# A nanobody against an XRE family transcriptional regulator

The starting design is a nanobody that meets a largely helical site on an XRE family transcriptional regulator from Eubacteriales.

Nanobody: QVQLQESGGGLVQAGGSLRLSCAASGSPGIMLAAGWYRQAPGKLRELVAAIGLRGDTNYADSVKGRFTISRDNAKNTVYLQMNSLKAEDTAVYYCNAQFKRGGDYYSYWGQGTQVTVSS

Target: MTEEEKRFHEKVAGRLFEMRDAAGMTQEKLAEKAGVQSNSIHRYEVADRKIGLYTAVKVADALNTTVERLIPEEYIHKTEKTDIEREAEDVFHQLSPEEQKMLLRQMKGLLAVPA

This is the structural model for those sequences.
């Protein structure tokens, strides 16, 4: 195993540990929910065993998250957003649900309706 | 840099006890998960006991009730108390631990310590 591959699995292991810990879930409970053997979660969390793609999907499901959250950020393709798009998202998330609805209606009103 | 050092192995009579220690040096950060593994000649390395950050533990069926894993976070040390030892427990014991430091994750293995149980 290359040094880069070793580092990759160490980072996945740590991310798995932290997501499970944040969910308040024991290794045994996660294993049960994901349908894996009882000691497998520990082996993944210390990078003793490589987690395969199918198992990663099942574990992410059990944690109510995505496989992408297990992957270190340097391996994720990111869609470039403009500065105004980033600012718009930040402002939107700070609004109340009622304000979000009103803003969305205004934005839709600016769109041309095709004939 | 960061190193794990096992100690406490040796020769012991069947039915006896040993306590293994695994100390981390070199500013490792926060220990997340740790475990003890063993490997006998001609056999695959097997997980013996594991401990998480919340103190949750996991044991191989062959050692349940006889072995106890614990950790001392202030000393960055993991212990394995081995009671009622059997000849089948003869192996090289390795510790493994994962640490978080500087926003990243690192996993380390010790060099191993020999445990020999005589009949």
């Amino acid at each position: 195993m290359t040094e880069e591959e070793k580092r990759f699995h160490e980072k996945v292991a740590g991310r798995l540990f932290e997501m499970r810990d944040a969910a308040g879930m024991t290794q045994e409970k996660l294993a049960e929910k994901a349908g894996v053997q009882s000691n497998s979660i520990h082996r993944y969390e210390v990078a003793d065993r490589k987690i395969g793609l199918y198992t990663a999907v099942k574990v992410a499901d059990a944690l109510n998250t995505t496989v992408e959250r297990l992957i270190p950020e340097e391996y994720i393709h990111k869609t470039e957003k403009t500065d105004i798009e980033r600012e718009a998202e930040d402002v939107f998330h700070q609004l109340s649900p009622e304000e979000q609805k009103m803003l969305l209606r205004q934005m839709k009103g600016l769109l041309a309706v095709p004939a | 840099q960061v190193q794990l050092q096992e100690s406490g192995g040796g020769l012991v009579q069947a039915g006896g006890s040993l306590r293994l220690s695994c100390a981390a040096s070199g500013s490792p950060g926060i220990m997340l998960a740790a475990g003890w593994y063993r490997q006998a000649p001609g056999k695959l390395r097997e997980l013996v006991a594991a401990i998480g950050l919340r103190g949750d533990t996991n044991y191989a069926d062959s050692v349940k009730g006889r072995f106890t894993i614990s950790r001392d976070n202030a000393k960055n040390t993991v212990y394995l108390q081995m009671n009622s030892l059997k000849a089948e427990d003869t192996a090289v014991y390795y510790c493994n631990a994962q640490f978080k430091r500087g926003g990243d994750y690192y996993s380390y293995w010790g060099q191993g310590t020999q445990v020999t149980v005589s009949s």

Numbering runs sequentially along each chain, without an antibody scheme. The nanobody's CDR3 lies along the target's helix from Arg7 to Glu18 and reaches Val46. CDR1 and CDR2 gather around target Phe17, while framework residues meet target Asn39, His42 and Asp48.

All structures and outcomes here are computed, and nothing is measured in a lab. Each design changes one nanobody residue and is compared with the parent sequence, the best so far.

## CDR3 along the target's helices

Q: Nanobody Asp104 forms salt bridges with target Arg7 and Lys11. What does D104E do?

A: Predicted affinity decreases, and the complex cannot be modelled reliably. Glutamate keeps the charge, so its extra length may be the difficulty.

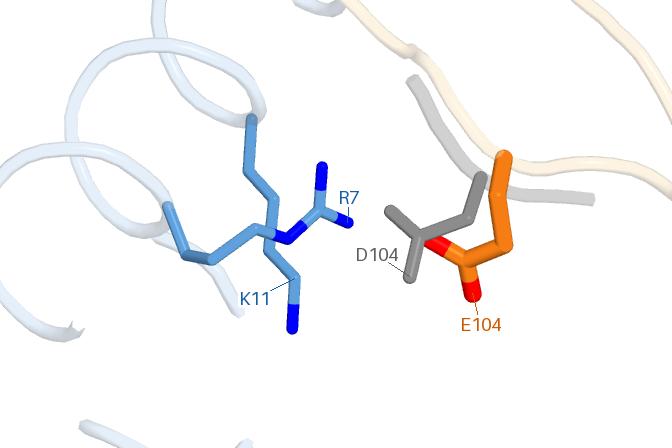
D104E beside target Arg7 and Lys11, with the old side chain gray, the new one orange and target residues blue. Only one of the repeated predictions is pictured each time, with dashes for its possible hydrogen bonds; the text counts only contacts that most of the models share.

Q: Asn96 in CDR3 rests against target Val46. How does N96S fare?

A: Predicted affinity is essentially unchanged, and the parent sequence stays. Serine only grazes Val46, and nanobody Tyr37 loses its hydrogen bond to target Asp48. Neither contact seems decisive here.

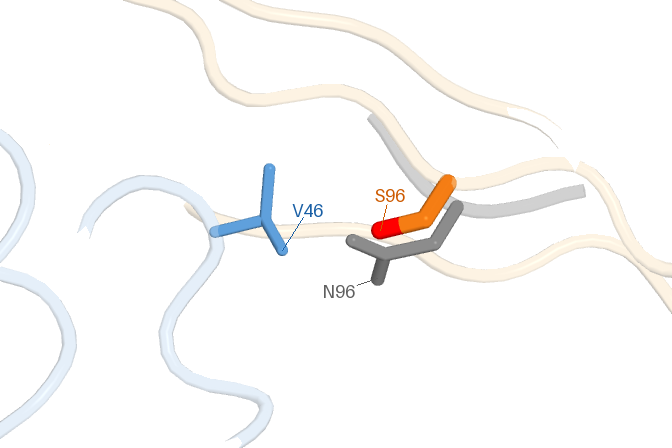
N96S with target Val46.

Q: Nanobody Tyr105 lies across target Lys11, Gly14, Arg15 and Glu18, hydrogen-bonding to Glu18 and, through its backbone, to Arg7. What follows from Y105K?

A: This is a much poorer predicted binder, with no dependable placement on the target. A flexible lysine probably cannot replace a broad ring covering the helix at Gly14, where no side chain protrudes.

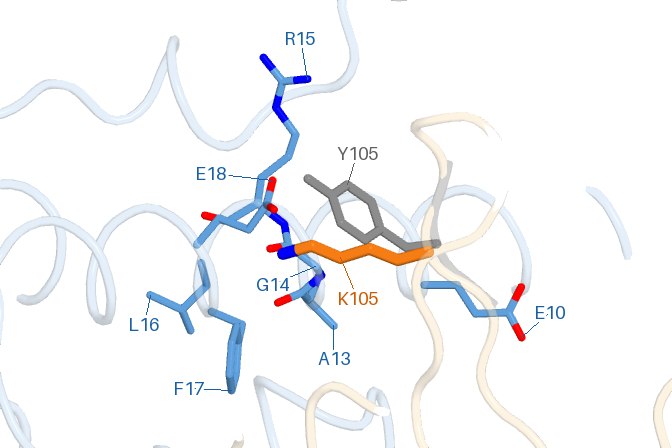
Y105K laid onto the parent's pose, near target Gly14, Arg15 and Glu18.

Q: The neighboring Tyr106 leans on target Arg7. What happens with Y106S?

A: Predicted affinity decreases sharply, and the binding geometry becomes uncertain. Serine is likely too small to cover the long arginine side chain.

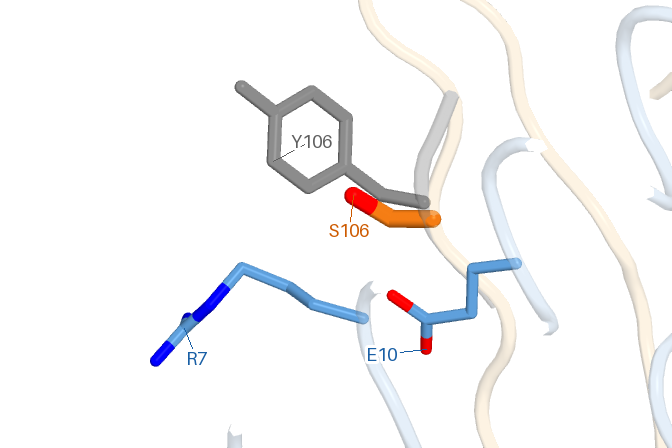
Y106S with target Arg7 and Glu10.

Q: What about Y105E, replacing the ring that spans target Lys11 to Glu18?

A: The design is a far poorer predicted binder, again without a trustworthy model. Since both charges fare badly, the loss of tyrosine's shape and hydroxyl is the likelier cause.

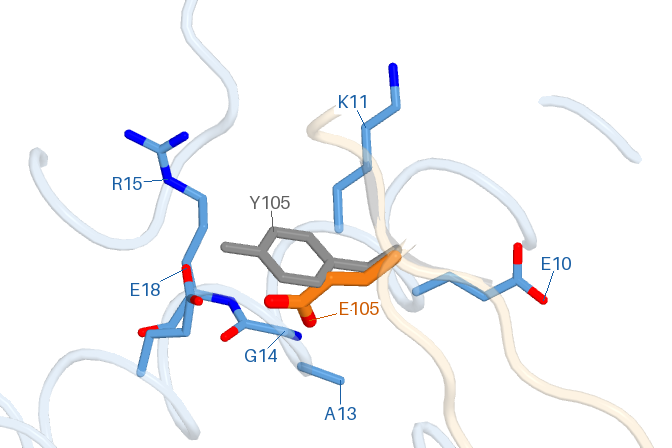
Y105E laid onto the parent's pose, near target Lys11, Gly14, Arg15 and Glu18.

Q: How does Y106R compare with the tyrosine lying against target Arg7?

A: Predicted affinity decreases. Arginine still touches Arg7 but brings a like charge close, which may cost something. Nanobody Asp104 also loses target Lys11, and Gln98 its hydrogen bond to the target's Glu45 backbone.

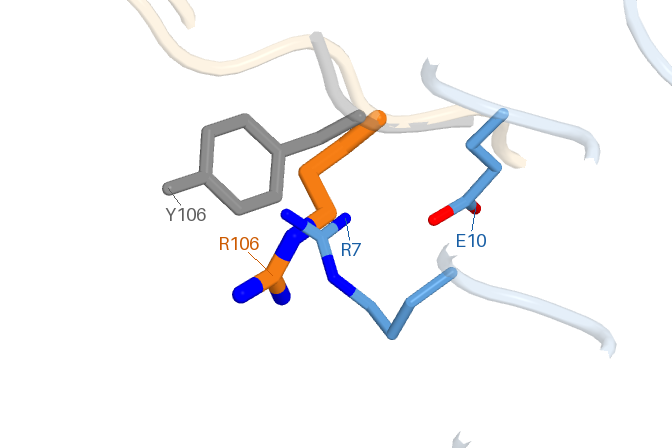
Y106R with target Arg7 and Glu10.

## CDR1 beside target Phe17

Q: Nanobody Ala33 touches target Phe17. What is the effect of A33V?

A: It gives a better predicted binder, and A33V joins the parent sequence. Valine keeps Phe17 and reaches target His42 and Glu45, apparently filling space that alanine leaves open. The gain comes despite nanobody Gln98 losing contact with target Ala13 and the Glu45 backbone.

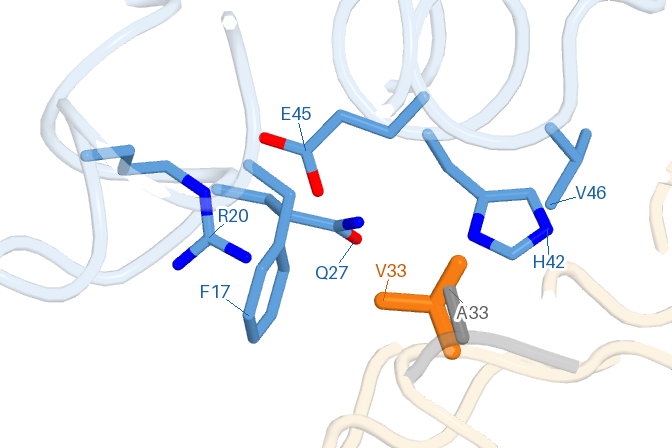
A33V among target Phe17, His42 and Glu45.

## CDR3 at target Arg7

Q: With Val33 in place, Tyr106 still rests on target Arg7. What does Y106S do now?

A: Predicted affinity again decreases steeply. Serine leaves Arg7 and merely brushes target Glu10, while nanobody Tyr105 loses its backbone hydrogen bond to Arg7. The larger residue may help hold this stretch of CDR3 in position.

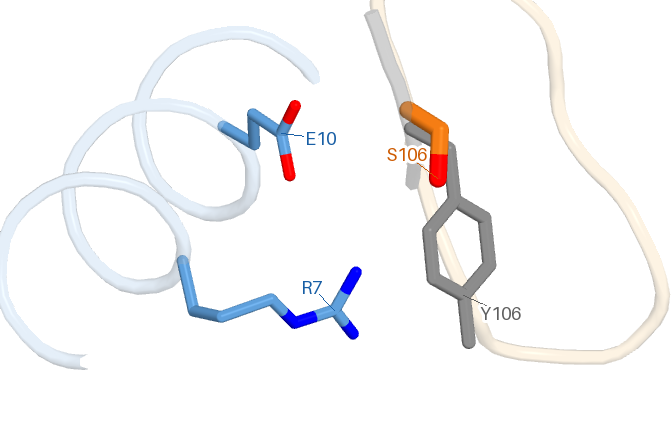
Y106S in the Val33 parent, with target Arg7 and Glu10.

Q: And Y106R, replacing the same ring against target Arg7 in this parent sequence?

A: Predicted affinity holds about level, and tyrosine is retained. Arginine maintains contact with Arg7 despite the like charge, perhaps because their flat ends can stack. The contacts do not clearly explain why it is tolerated only in this background.

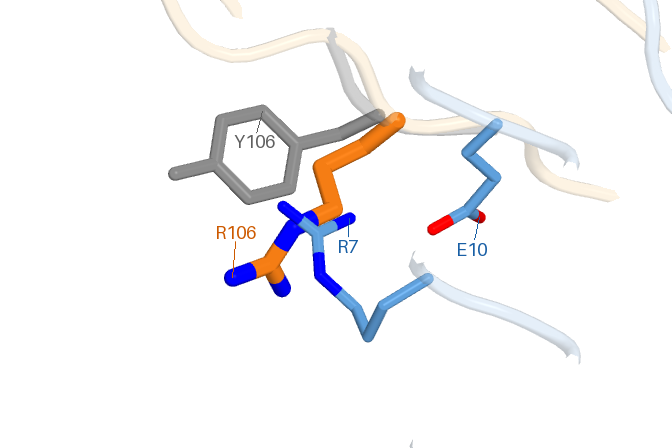
Y106R in the Val33 parent, with target Arg7 and Glu10.

Q: What if Y106Q puts a neutral amide in place of the tyrosine at target Arg7?

A: The result is a poorer predicted binder. Glutamine just skims target Glu10 and no longer covers Arg7, which also loses its salt bridge to nanobody Asp104. Enough bulk to lie along Arg7 seems more important than avoiding positive charge.

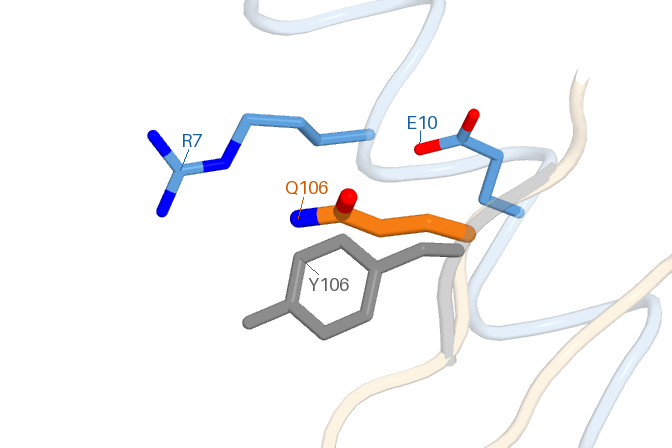
Y106Q with target Arg7 and Glu10.

## Around target Val46, Asp21 and His42

Q: In CDR3, Gln98 touches target Val46 and hydrogen-bonds to the Glu10 backbone. How does Q98L fare?

A: Predicted affinity increases, so the parent sequence now carries A33V+Q98L. Leucine gives up the hydrogen bond and nestles against target Ala13, Glu45 and Val46. This largely nonpolar patch probably rewards a hydrophobic side chain more than an amide.

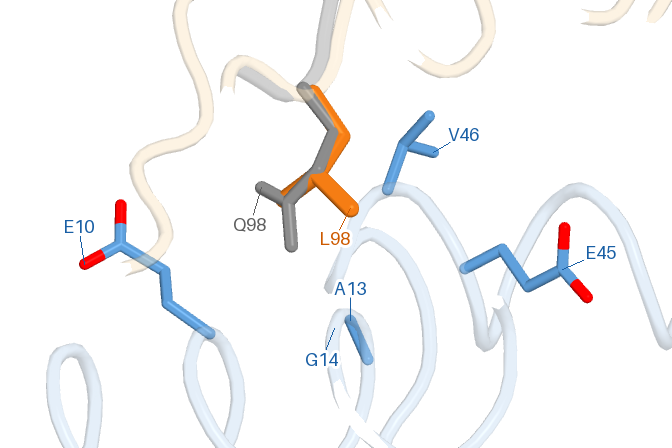
Q98L among target Glu10, Ala13, Glu45 and Val46.

Q: Arg54 in CDR2 forms a salt bridge with target Asp21. What comes of R54A?

A: A poorer predicted binder results. Alanine makes no lasting contact with the target, suggesting that the charge pair contributes to the interface.

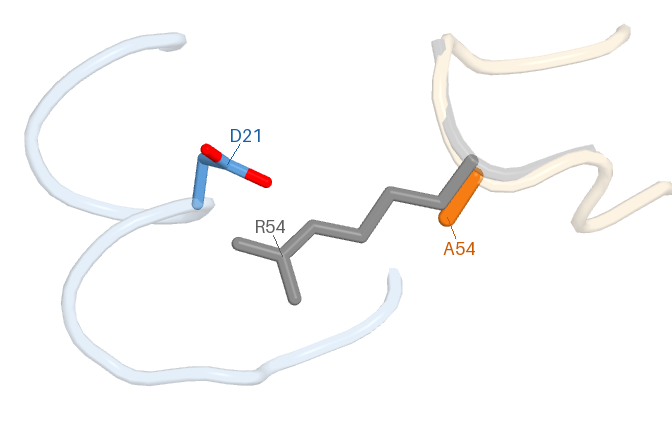
R54A with target Asp21.

Q: Gly35 in CDR1 makes only faint contact with target His42. What does G35A do?

A: Predicted affinity decreases. The added methyl group does meet His42, so the contacts alone do not explain the decline. The spot may be too tight for a side chain.

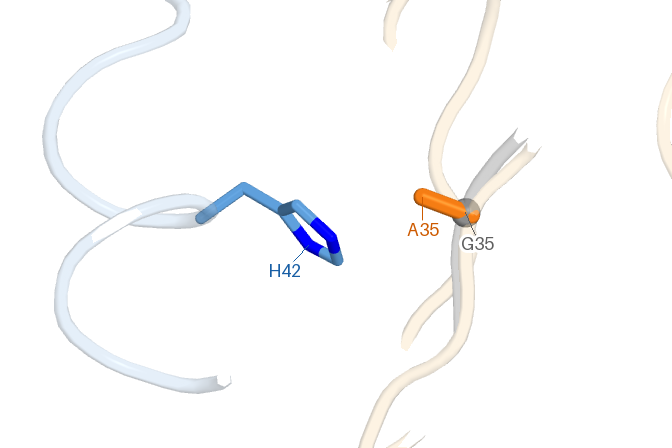
G35A with target His42.

Q: Nanobody Val33 sits among target Phe17, His42 and Glu45. What happens with V33Y?

A: Predicted affinity decreases greatly. Tyrosine keeps Phe17 and His42 and hydrogen-bonds to target Gln27, but leaves Glu45. Nanobody Tyr37 loses its hydrogen bond to target Asp48 and gains one to His42, while Leu47 parts from target Asn39. The ring is probably too large, shifting the surrounding interface.

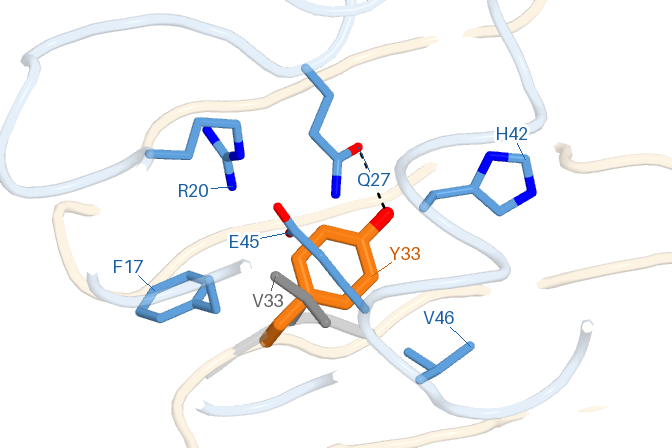
V33Y among target Phe17, Gln27, His42 and Glu45.

## CDR3 around target Glu10

Q: Nanobody Ser107 hydrogen-bonds to target Glu10 through both side chain and backbone, and to the backbone of target Val46. How does S107K compare?

A: It is a poorer predicted binder. Lysine keeps the backbone bond to Glu10 and stretches to target Ala47, bonding to its backbone, but forms no salt bridge with Glu10. Serine's other hydrogen bonds disappear, suggesting that a short hydroxyl suits this space better.

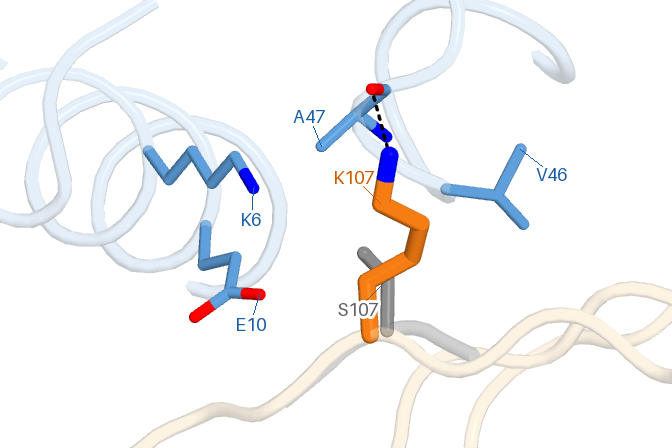
S107K with target Glu10, Val46 and Ala47.

Q: Nanobody Leu98 contacts target Ala13, Glu45 and Val46. What is the effect of L98A?

A: Predicted affinity decreases. Alanine scarcely reaches Glu45 and Val46, and nanobody Tyr105 shifts its contacts from target Glu18 toward Ala13 and Phe17. The patch appears to need volume as well as nonpolar character.

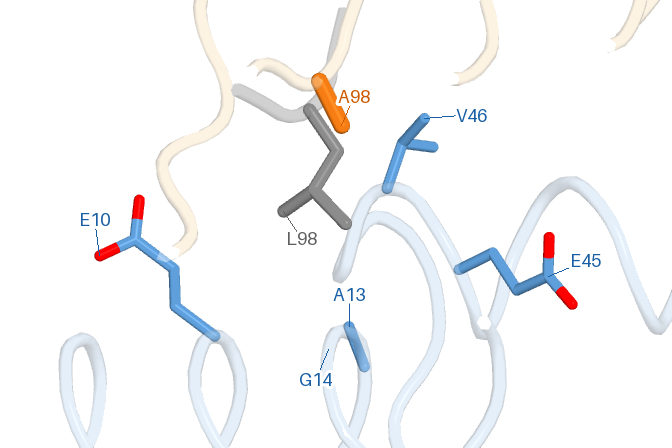
L98A among target Ala13, Glu45 and Val46.

Q: Y106F removes the hydroxyl from the ring resting on target Arg7. What follows?

A: Predicted affinity stays about the same, and the parent sequence keeps tyrosine. Phenylalanine still lies against Arg7, so the ring, which can interact favorably with a positive charge, seems to matter more than the hydroxyl.

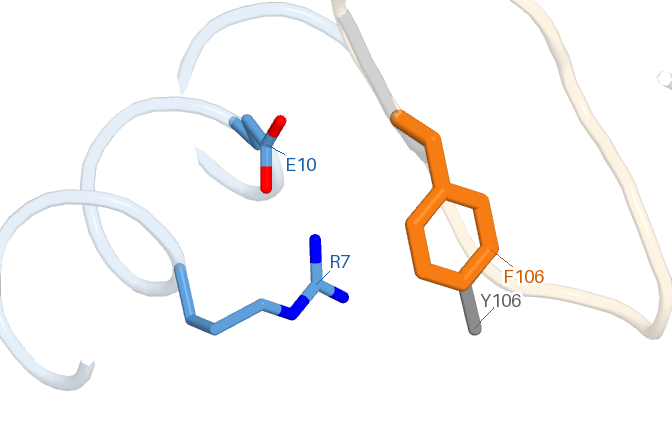
Y106F with target Arg7 and Glu10.

## What this target wants from a binder

The best design overall carries A33V+Q98L. It is a far better predicted binder than the starting design, with a confidently modelled interface.

Final sequence: QVQLQESGGGLVQAGGSLRLSCAASGSPGIMLVAGWYRQAPGKLRELVAAIGLRGDTNYADSVKGRFTISRDNAKNTVYLQMNSLKAEDTAVYYCNALFKRGGDYYSYWGQGTQVTVSS

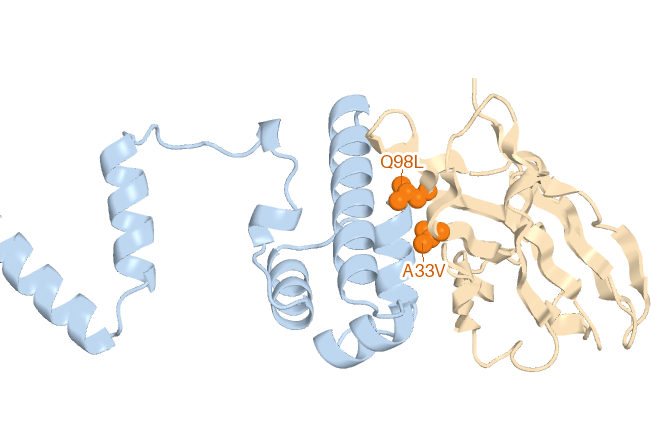
The final complex, with the target pale blue, the nanobody pale orange and the side chains changed from the start as orange spheres.

The predictions favor hydrophobic side chains of the proper size at two nanobody positions: valine at 33, among target Phe17, His42 and Glu45, and leucine at 98, against target Ala13, Glu45 and Val46. Alanine seems too small at either, and tyrosine too large at 33.

Along the target's first helix, they favor tyrosine at 105 over Gly14 and Glu18, and tyrosine or phenylalanine at 106 against Arg7. Arginine at 106 is tolerated in only one of the backgrounds tried. Among polar contacts, they favor nanobody Asp104 paired with target Arg7, Ser107 with target Glu10, and Arg54 with target Asp21. Position 96 accepts asparagine or serine.

They argue against lysine or glutamate at 105, serine or glutamine at 106, and lengthening the side chains at 104 and 107. Position 35 fares better as glycine than as alanine, a reminder that an added contact need not raise predicted affinity.